# Substitutions in a minibinder against a Streptomyces universal stress protein

This site on a Streptomyces universal stress protein posed a mixed chemical problem. Exposed leucines and valines lay among arginines and acidic residues, so a binder had to cover nonpolar surface while leaving the neighboring charges paired or solvated.

Target sequence: MYDDGFGAGRVVAGVSGSPASLAALRSAVDQARRSGRPLVAVVAWEPPEGEKLYSRRPDREWALHWETEARVTLARAFEDAVGGVPSDIEVALRVVRGRPGPVLVELAAAPGDLLVIGGHRGPVHRHARRHAWCPVLTVPLRKVPRAQLRALLAAP

Starting 67-residue minibinder: MKKAKLTRTEKLILDNALAHKMDGYPPPMSGSYDEKKGKKVLRRVLKVADEHDPSDEIVFDFRNYPN

The predicted pose of the binder on its target:
Amino acid sequence: MYDDGFGAGRVVAGVSGSPASLAALRSAVDQARRSGRPLVAVVAWEPPEGEKLYSRRPDREWALHWETEARVTLARAFEDAVGGVPSDIEVALRVVRGRPGPVLVELAAAPGDLLVIGGHRGPVHRHARRHAWCPVLTVPLRKVPRAQLRALLAAP
Amino acid sequence: MKKAKLTRTEKLILDNALAHKMDGYPPPMSGSYDEKKGKKVLRRVLKVADEHDPSDEIVFDFRNYPN
Repeated sequence: MYDDGFGAGRVVAGVSGSPASLAALRSAVDQARRSGRPLVAVVAWEPPEGEKLYSRRPDREWALHWETEARVTLARAFEDAVGGVPSDIEVALRVVRGRPGPVLVELAAAPGDLLVIGGHRGPVHRHARRHAWCPVLTVPLRKVPRAQLRALLAAP
Repeated sequence: MKKAKLTRTEKLILDNALAHKMDGYPPPMSGSYDEKKGKKVLRRVLKVADEHDPSDEIVFDFRNYPN
């Protein structure tokens, strides 16, 4: 019997605009669609100098610039990954100030959640593996037979 | 092992082209997708791999970007 006080399970995806994060977003859309769960797409951002140095000389316009860039990144990622925000699933877009690993783990805290991240061996992957409350799906490297790649080049 | 050197833009173009052609995802809006450039980049990758990589698979590792 299910009774834990948490909300409904969701698919949570980290987005950075990198090829690995776009692959993760595609996989997350597939997972949400197949399981009937909402998708939460998250860009975590900080000033590029890090919060420690930023706090020594706070600059509201500088921080706003990077928050705006994060919002643009999130919108562009959906366009690039899957052709726009899907209308056949429930999608929540989140822009959160903070380090990516902790932000993702905090958002993916419900027992039915699935955390989808791109790449492996990076600090986000390492943090999620140590601290996630839910299963973590890591999108693997793309491996393609040479013959298949040559066939792609030969196609009109 | 020597691999083709790709810019960030070339990696994105190639990854989008492979996602479209192999996984069936729609191409992104124009400006971030270019099938001709994608094929040109792929030819460079295969040329370098043919000269330096004995394996029958090519591994596309774009993970050096943060998530």

All structures and effects described here were computed predictions, assessed at the interface, and none was measured. Each variant was made from the running best and compared with it.

## Leu18 to Trp and Pro66 to Thr

Leu18 to Trp with Pro66 to Thr was predicted to destabilize the complex. Leu18, in the binder's first helix, had rested against target Arg142, while loop residue Pro66 had no consistent partner. The indole may have been too bulky, but the variant could not be placed reliably.

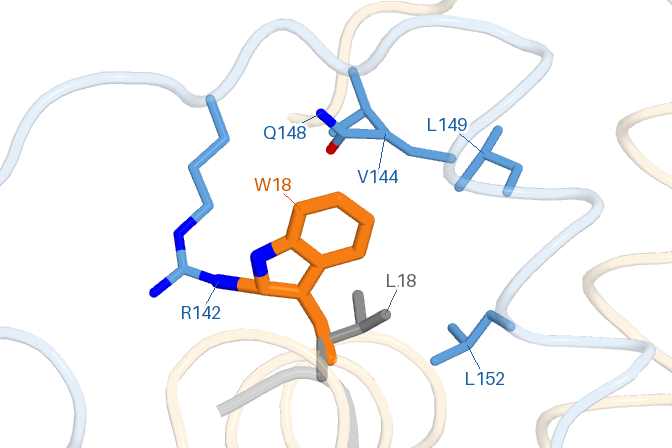
Leu18 to Trp, with the old side chain gray, the new one orange and target residues, including Arg142 and Val144, blue. Throughout, dashed lines are the polar contacts of just the one model drawn; the description keeps to bonds found in a majority of the models.

## Leu18 to Phe and Phe60 to Tyr

Leu18 to Phe with Phe60 to Tyr came out behind in the prediction, with an uncertain pose. Loop residue Phe60 had formed a backbone hydrogen bond with target Arg142 and covered Val144 and Leu149. A hydroxyl may have suited that nonpolar patch poorly, or position 18 may have lacked room for a ring.

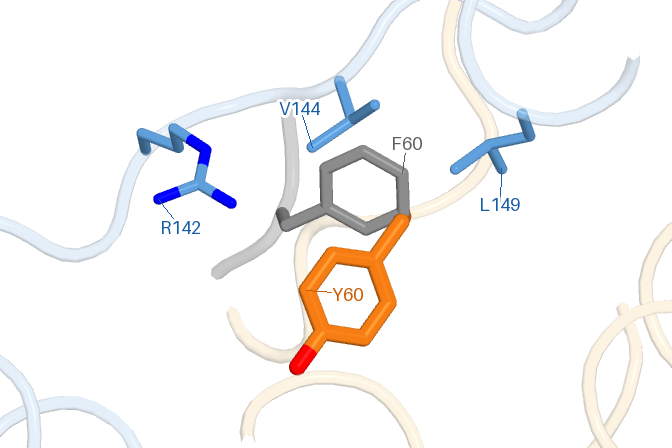
Phe60 to Tyr beside target Arg142, Val144 and Leu149.

## Tyr25 to Ser and Arg63 to Asn

The loop substitutions Tyr25 to Ser and Arg63 to Asn were together predicted to be deleterious. Tyr25 had engaged target Arg26 and Val82, and Arg63 had reached target Gly119, His120 and Leu141. Shorter side chains plausibly lost that reach, although no dependable pose emerged.

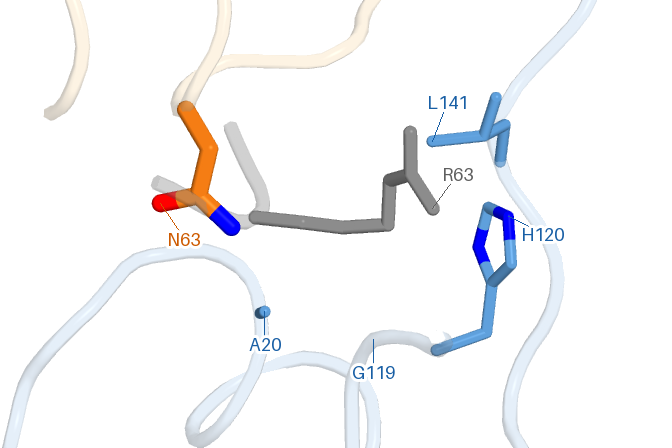
Arg63 to Asn, overlaid on the earlier pose, near target His120 and Leu141.

## Ala17 to Phe and Met22 to Leu

Predicted affinity increased with Ala17 to Phe and Met22 to Leu, and this variant became the running best. In the first helix, Leu22 kept methionine's contacts with target Val144, Gln148 and Leu152, while Phe17 grazed Leu152, which alanine had not. Better nonpolar coverage from either substitution may have outweighed a lost hydrogen bond between binder Tyr25 and the target Arg26 backbone.

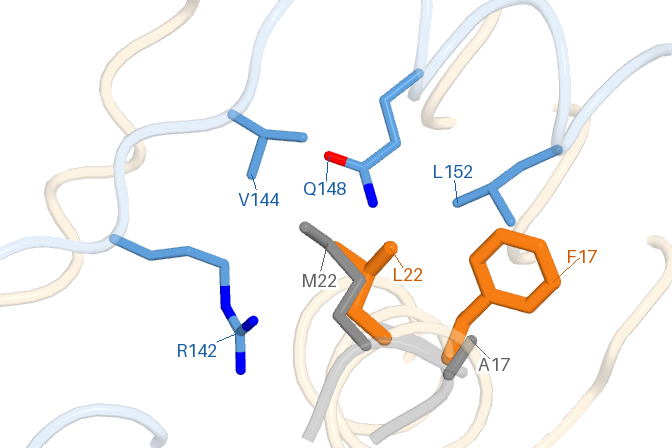
Ala17 to Phe and Met22 to Leu near target Val144, Gln148 and Leu152.

## Asp56 to His and Pro66 to Ile

The variant carrying Asp56 to His and Pro66 to Ile, both in loops, was expected to be a weaker binder, and its placement was doubtful. Asp56 had bonded to target Arg146 backbone to backbone, and Pro66 had only brushed target Ser16 and Ser18. These contacts did not explain the result.

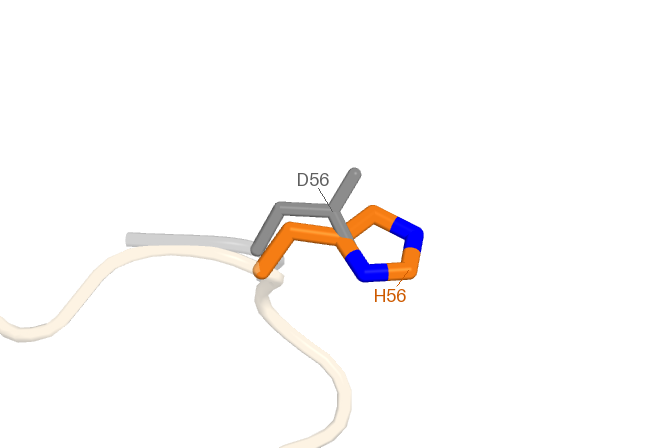
Asp56 to His, with no target residue close enough to draw.

## Ile58 to Gln and Arg63 to Tyr

Predicted affinity decreased with Ile58 to Gln and Arg63 to Tyr, and the binding geometry was unresolved. Ile58, in the binder's strand, had lain against target Arg146 and Leu149, and Arg63 against target Leu141. A polar amide was probably a poor replacement for isoleucine, though tyrosine may also have contributed.

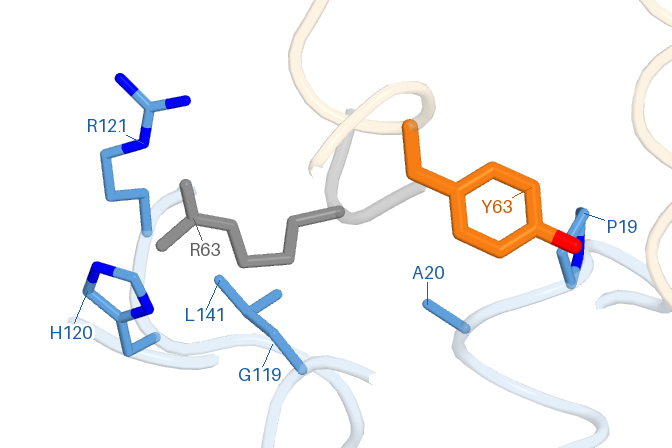
Arg63 to Tyr, overlaid on the earlier pose, near target His120, Arg121 and Leu141.

## Asp15 to Arg and Ser55 to Glu

Asp15 to Arg with Ser55 to Glu was predicted to destabilize the complex and gave no trustworthy pose. Asp15, in the first helix, had formed a salt bridge with target Arg26, so reversing its charge probably introduced repulsion. Loop residue Ser55 had bound target Arg146 through a backbone hydrogen bond, leaving glutamate's effect unclear.

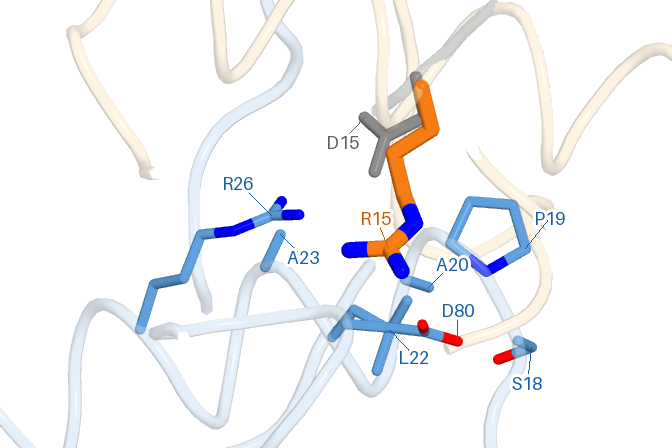
Asp15 to Arg, overlaid on the earlier pose, near target Pro19 and Arg26.

## Arg8 to His and Met29 to Lys

Arg8 to His with Met29 to Lys came out far ahead in the prediction, and both were carried forward. Loop residue Met29 had leaned on target Glu79, whereas Lys29 made a backbone hydrogen bond to it and touched target Gly83. Binder Pro28 also gained contact with Glu79, and Ser30 moved its hydrogen bonding there from target Asp80.

Position 8, in the first helix, remained at the edge of the interface. A better seating of the loop on this acidic patch may explain the gain, but neither substitution was tested alone.

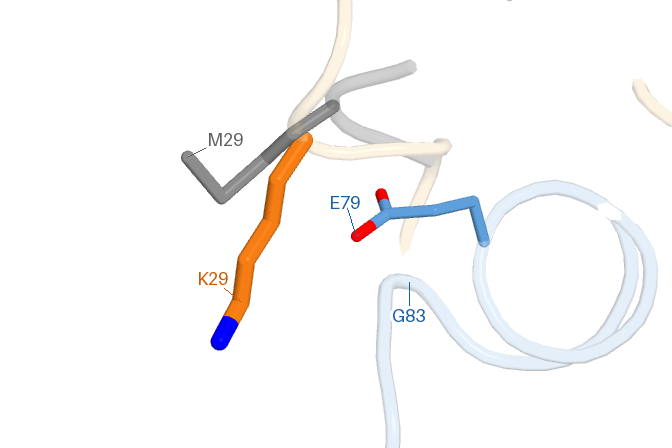
Met29 to Lys near target Glu79 and Gly83, with the old binder overlaid on the new pose.

## Ala19 to Leu and Leu46 to Val

Ala19 to Leu with Leu46 to Val was predicted to be strongly deleterious. Ala19 had sat against target Arg26, which Leu19 only skimmed, and binder Asp15, Leu18 and Pro26 lost packing. In the second helix, Val46 kept contact with target Leu149 and added Arg146. The pattern suggested that bulk at position 19 displaced the first helix.

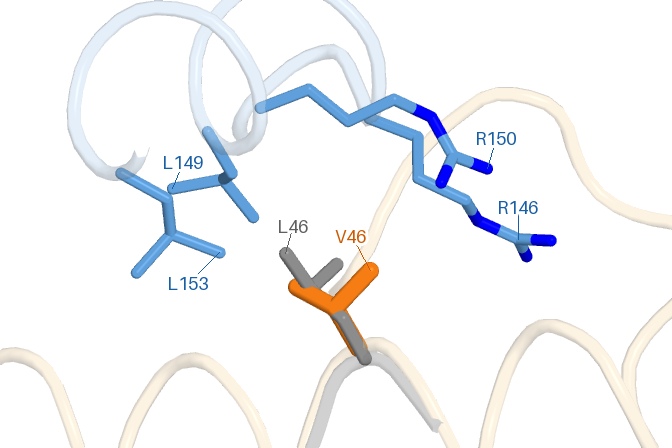
Leu46 to Val near target Arg146 and Leu149, with the old binder overlaid on the new pose.

## Glu57 to Asp and Val59 to Leu

Predicted affinity decreased sharply with Glu57 to Asp and Val59 to Leu. Asp57 gained a salt bridge with target Lys143 but gave up Val144 and Pro145, while Leu59 lost valine's contact with target Leu141. Close fit along the strand apparently mattered more than the added charge pair.

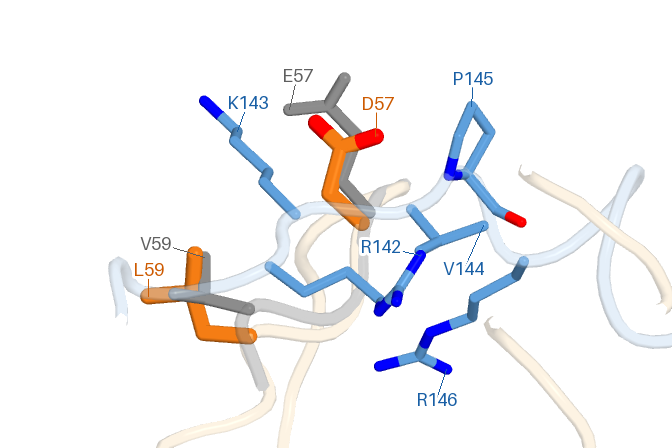
Glu57 to Asp and Val59 to Leu near target Lys143 and Val144, with the old binder overlaid on the new pose.

## Asp50 to Gln and Ile58 to Trp

Asp50 to Gln with Ile58 to Trp came out behind in the prediction. Neutral Gln50, in the second helix, forfeited the salt bridges with target Arg146 and Arg150. Trp58 still met target Leu149 but lost its packing against Arg146 and the backbone hydrogen bond with Val144. Either substitution could have been responsible.

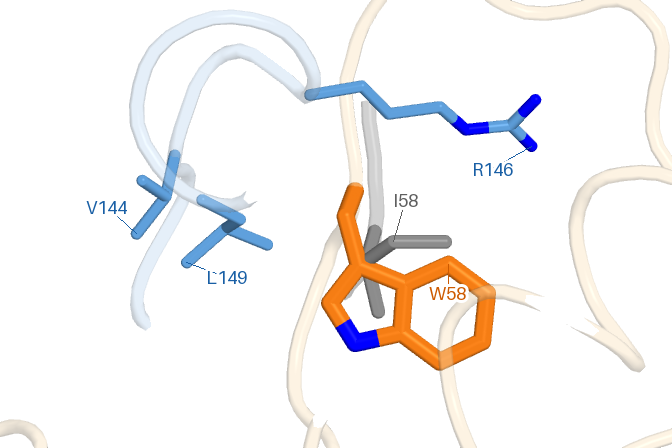
Ile58 to Trp beside target Val144, Arg146 and Leu149.

## Tyr25 to Lys and Pro54 to Asp

Tyr25 to Lys with Pro54 to Asp was expected to give a much weaker binder. Tyr25 had covered target Arg26, Asp30 and Val82 and hydrogen-bonded to Asp30, whereas Lys25 scarcely reached Arg26. Nearby loop contacts with target Val82 and Glu79 also disappeared, suggesting that the ring had braced the loop. Binder position 54 stayed marginal.

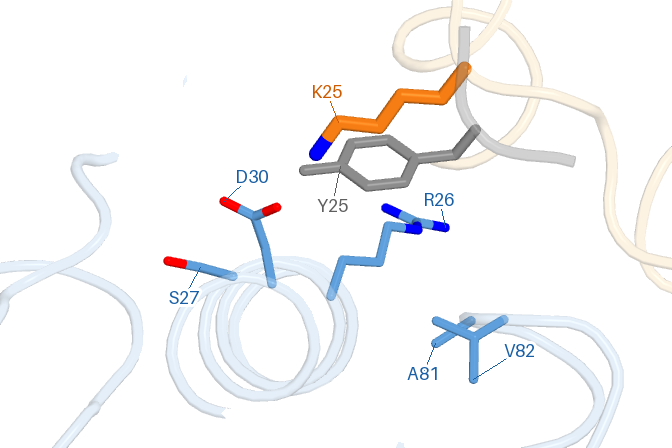
Tyr25 to Lys beside target Arg26, Asp30 and Val82.

## Pro26 to Ile and Ser32 to Leu

Pro26 to Ile with Ser32 to Leu was predicted to destabilize the complex greatly. Ile26 sat more loosely on target Val82, and Leu32 replaced a hydrogen bond to target Asp80 with simple packing. Hydrogen bonds to target Asp30 and Glu79 were also lost. The loop may have depended on proline's rigidity, serine's hydroxyl or both.

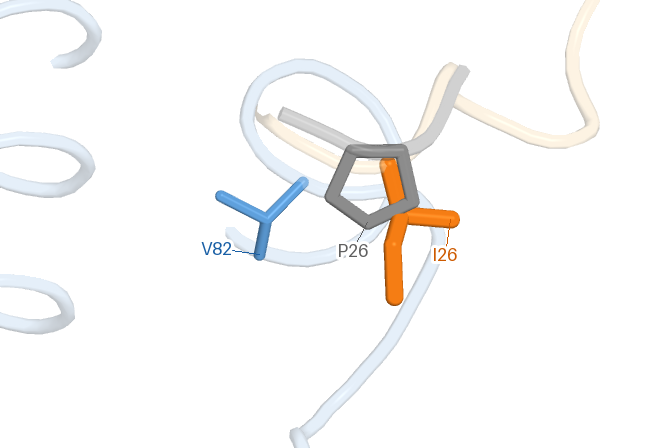
Pro26 to Ile beside target Val82.

## Glu35 to Thr and Asp61 to Ile

Glu35 to Thr with Asp61 to Ile came out far behind in the prediction, without a reliable pose. Glu35, in the second helix, had lightly touched target Pro156, and loop residue Asp61 had rested on target Leu141. These modest contacts did not account for so large an effect.

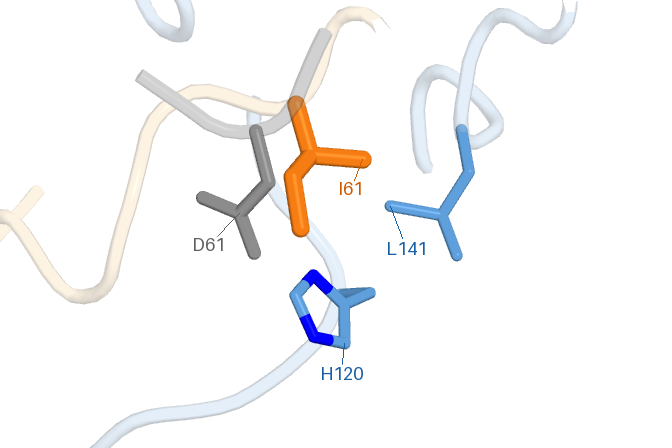
Asp61 to Ile near target His120 and Leu141.

## Thr9 to Glu and Arg63 to Asp

Thr9 to Glu with Arg63 to Asp was predicted to be beneficial and became the running best. Position 9, in the first helix, had no persistent target contact before or after. Asp63 gave up arginine's hydrogen bond to the target His120 backbone and just reached Arg121. Negative charge near that arginine, which neither Asn63 nor Tyr63 had supplied, may have helped, though its effect was not isolated.

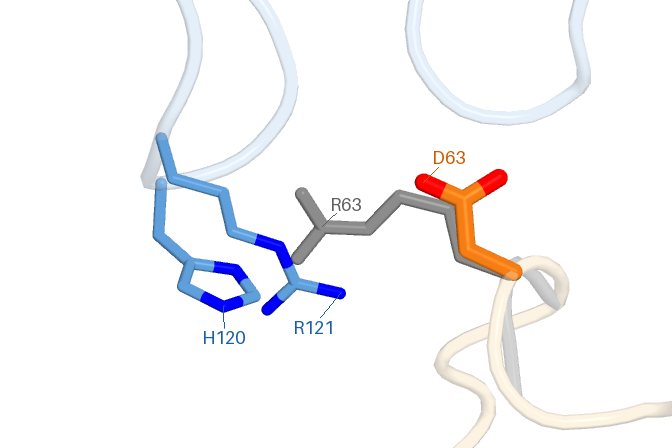
Arg63 to Asp near target His120 and Arg121.

## Arg43 to Val and Asn64 to Trp

Predicted affinity decreased steeply with Arg43 to Val and Asn64 to Trp. Val43 kept the second helix's contact with target Leu153, while loop residue Trp64 lost a faint contact with target Arg121. Elsewhere, binder Asp53 lost its salt bridge with target Arg146, and binder Tyr25 and Pro26 lost packing, suggesting a wider shift of unclear cause.

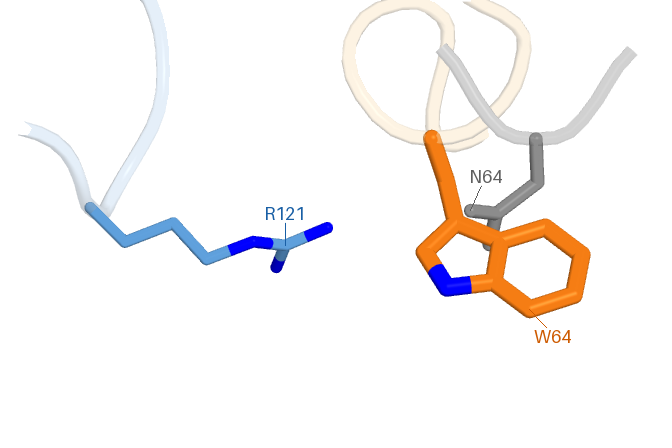
Asn64 to Trp near target Arg121.

## Asp15 to Glu and Arg43 to Met

Asp15 to Glu with Arg43 to Met was predicted to be neutral and was not retained. Glu15 preserved the salt bridge with target Arg26 and added another with Arg142, while Met43 still covered target Leu153. Binder Phe17 lost contact with target Leu152, possibly offsetting any gain.

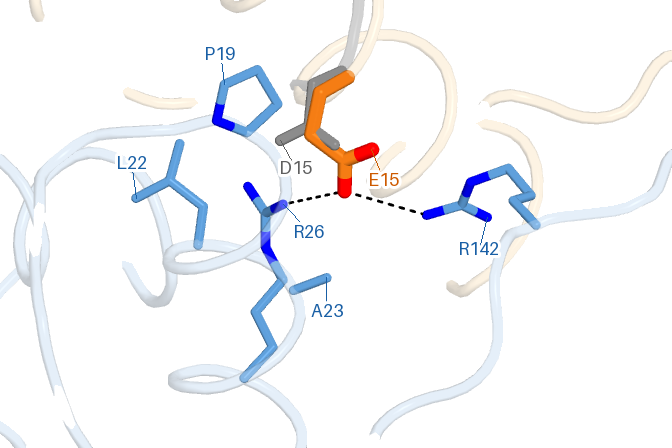
Asp15 to Glu near target Pro19, Arg26 and Arg142.

## His8 to Phe and Asn64 to Lys

His8 to Phe with Asn64 to Lys came out about level in the prediction, leaving the running best unchanged. Phe8 settled against target Ser18, where histidine had only brushed Gly17, and Lys64 brought positive charge close to target Arg121. The effects may have been small or may have cancelled.

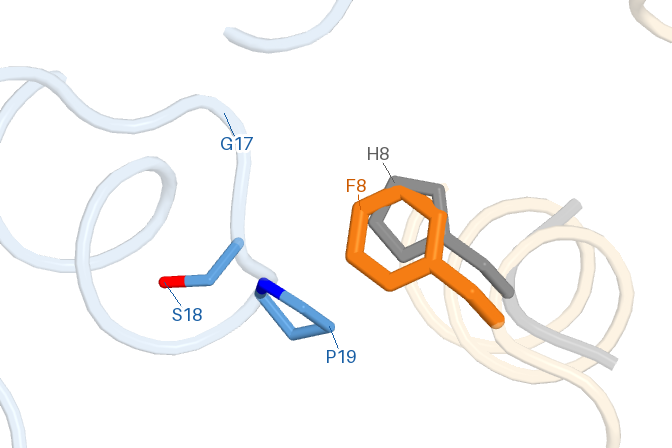
His8 to Phe near target Gly17, Ser18 and Pro19.

## The final design and the target's preferences

The overall best combined Arg8 to His, Thr9 to Glu, Ala17 to Phe, Met22 to Leu, Met29 to Lys and Arg63 to Asp. It was expected to be a much stronger binder than the start, and its interface was predicted with confidence.

Final sequence: MKKAKLTHEEKLILDNFLAHKLDGYPPPKSGSYDEKKGKKVLRRVLKVADEHDPSDEIVFDFDNYPN

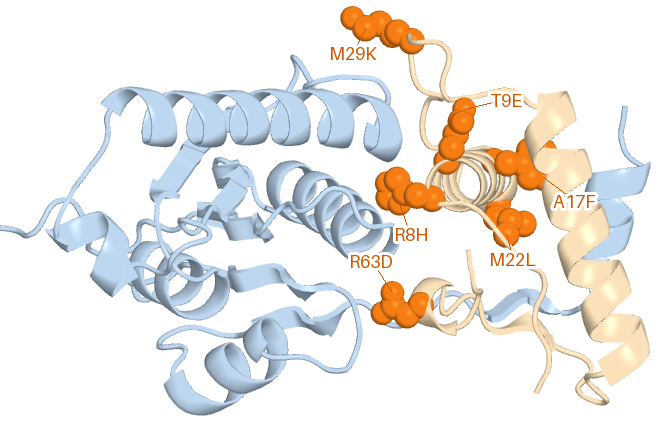
The final complex, with the target pale blue, the binder pale orange and side chains that differ from the start as orange spheres.

Although paired substitutions left individual roles tentative, the predictions favored a binder segment of Glu57, Ile58, Val59 and Phe60 running along target residues 141 to 146. They also favored nonpolar residues such as binder Phe17, Leu22 and Leu46 over target Val144, Leu149 and Leu152. Acidic side chains suited the target's arginines, with binder position 15 facing Arg26, 23 facing Arg142, 50 and 53 facing Arg146, and 61 and 63 near Arg121. The preferred loop carried aromatic Tyr25, rigid Pro26, basic Lys29 and polar Ser32 against target Asp30 and residues 79 to 83.

The predictions disfavored variants with added bulk at binder positions 18 or 19, loss of the acid at 15, 50 or 61, or replacement of Tyr25 or Pro26. Even conservative substitutions in the binder's strand were disfavored when they traded close packing for a salt bridge.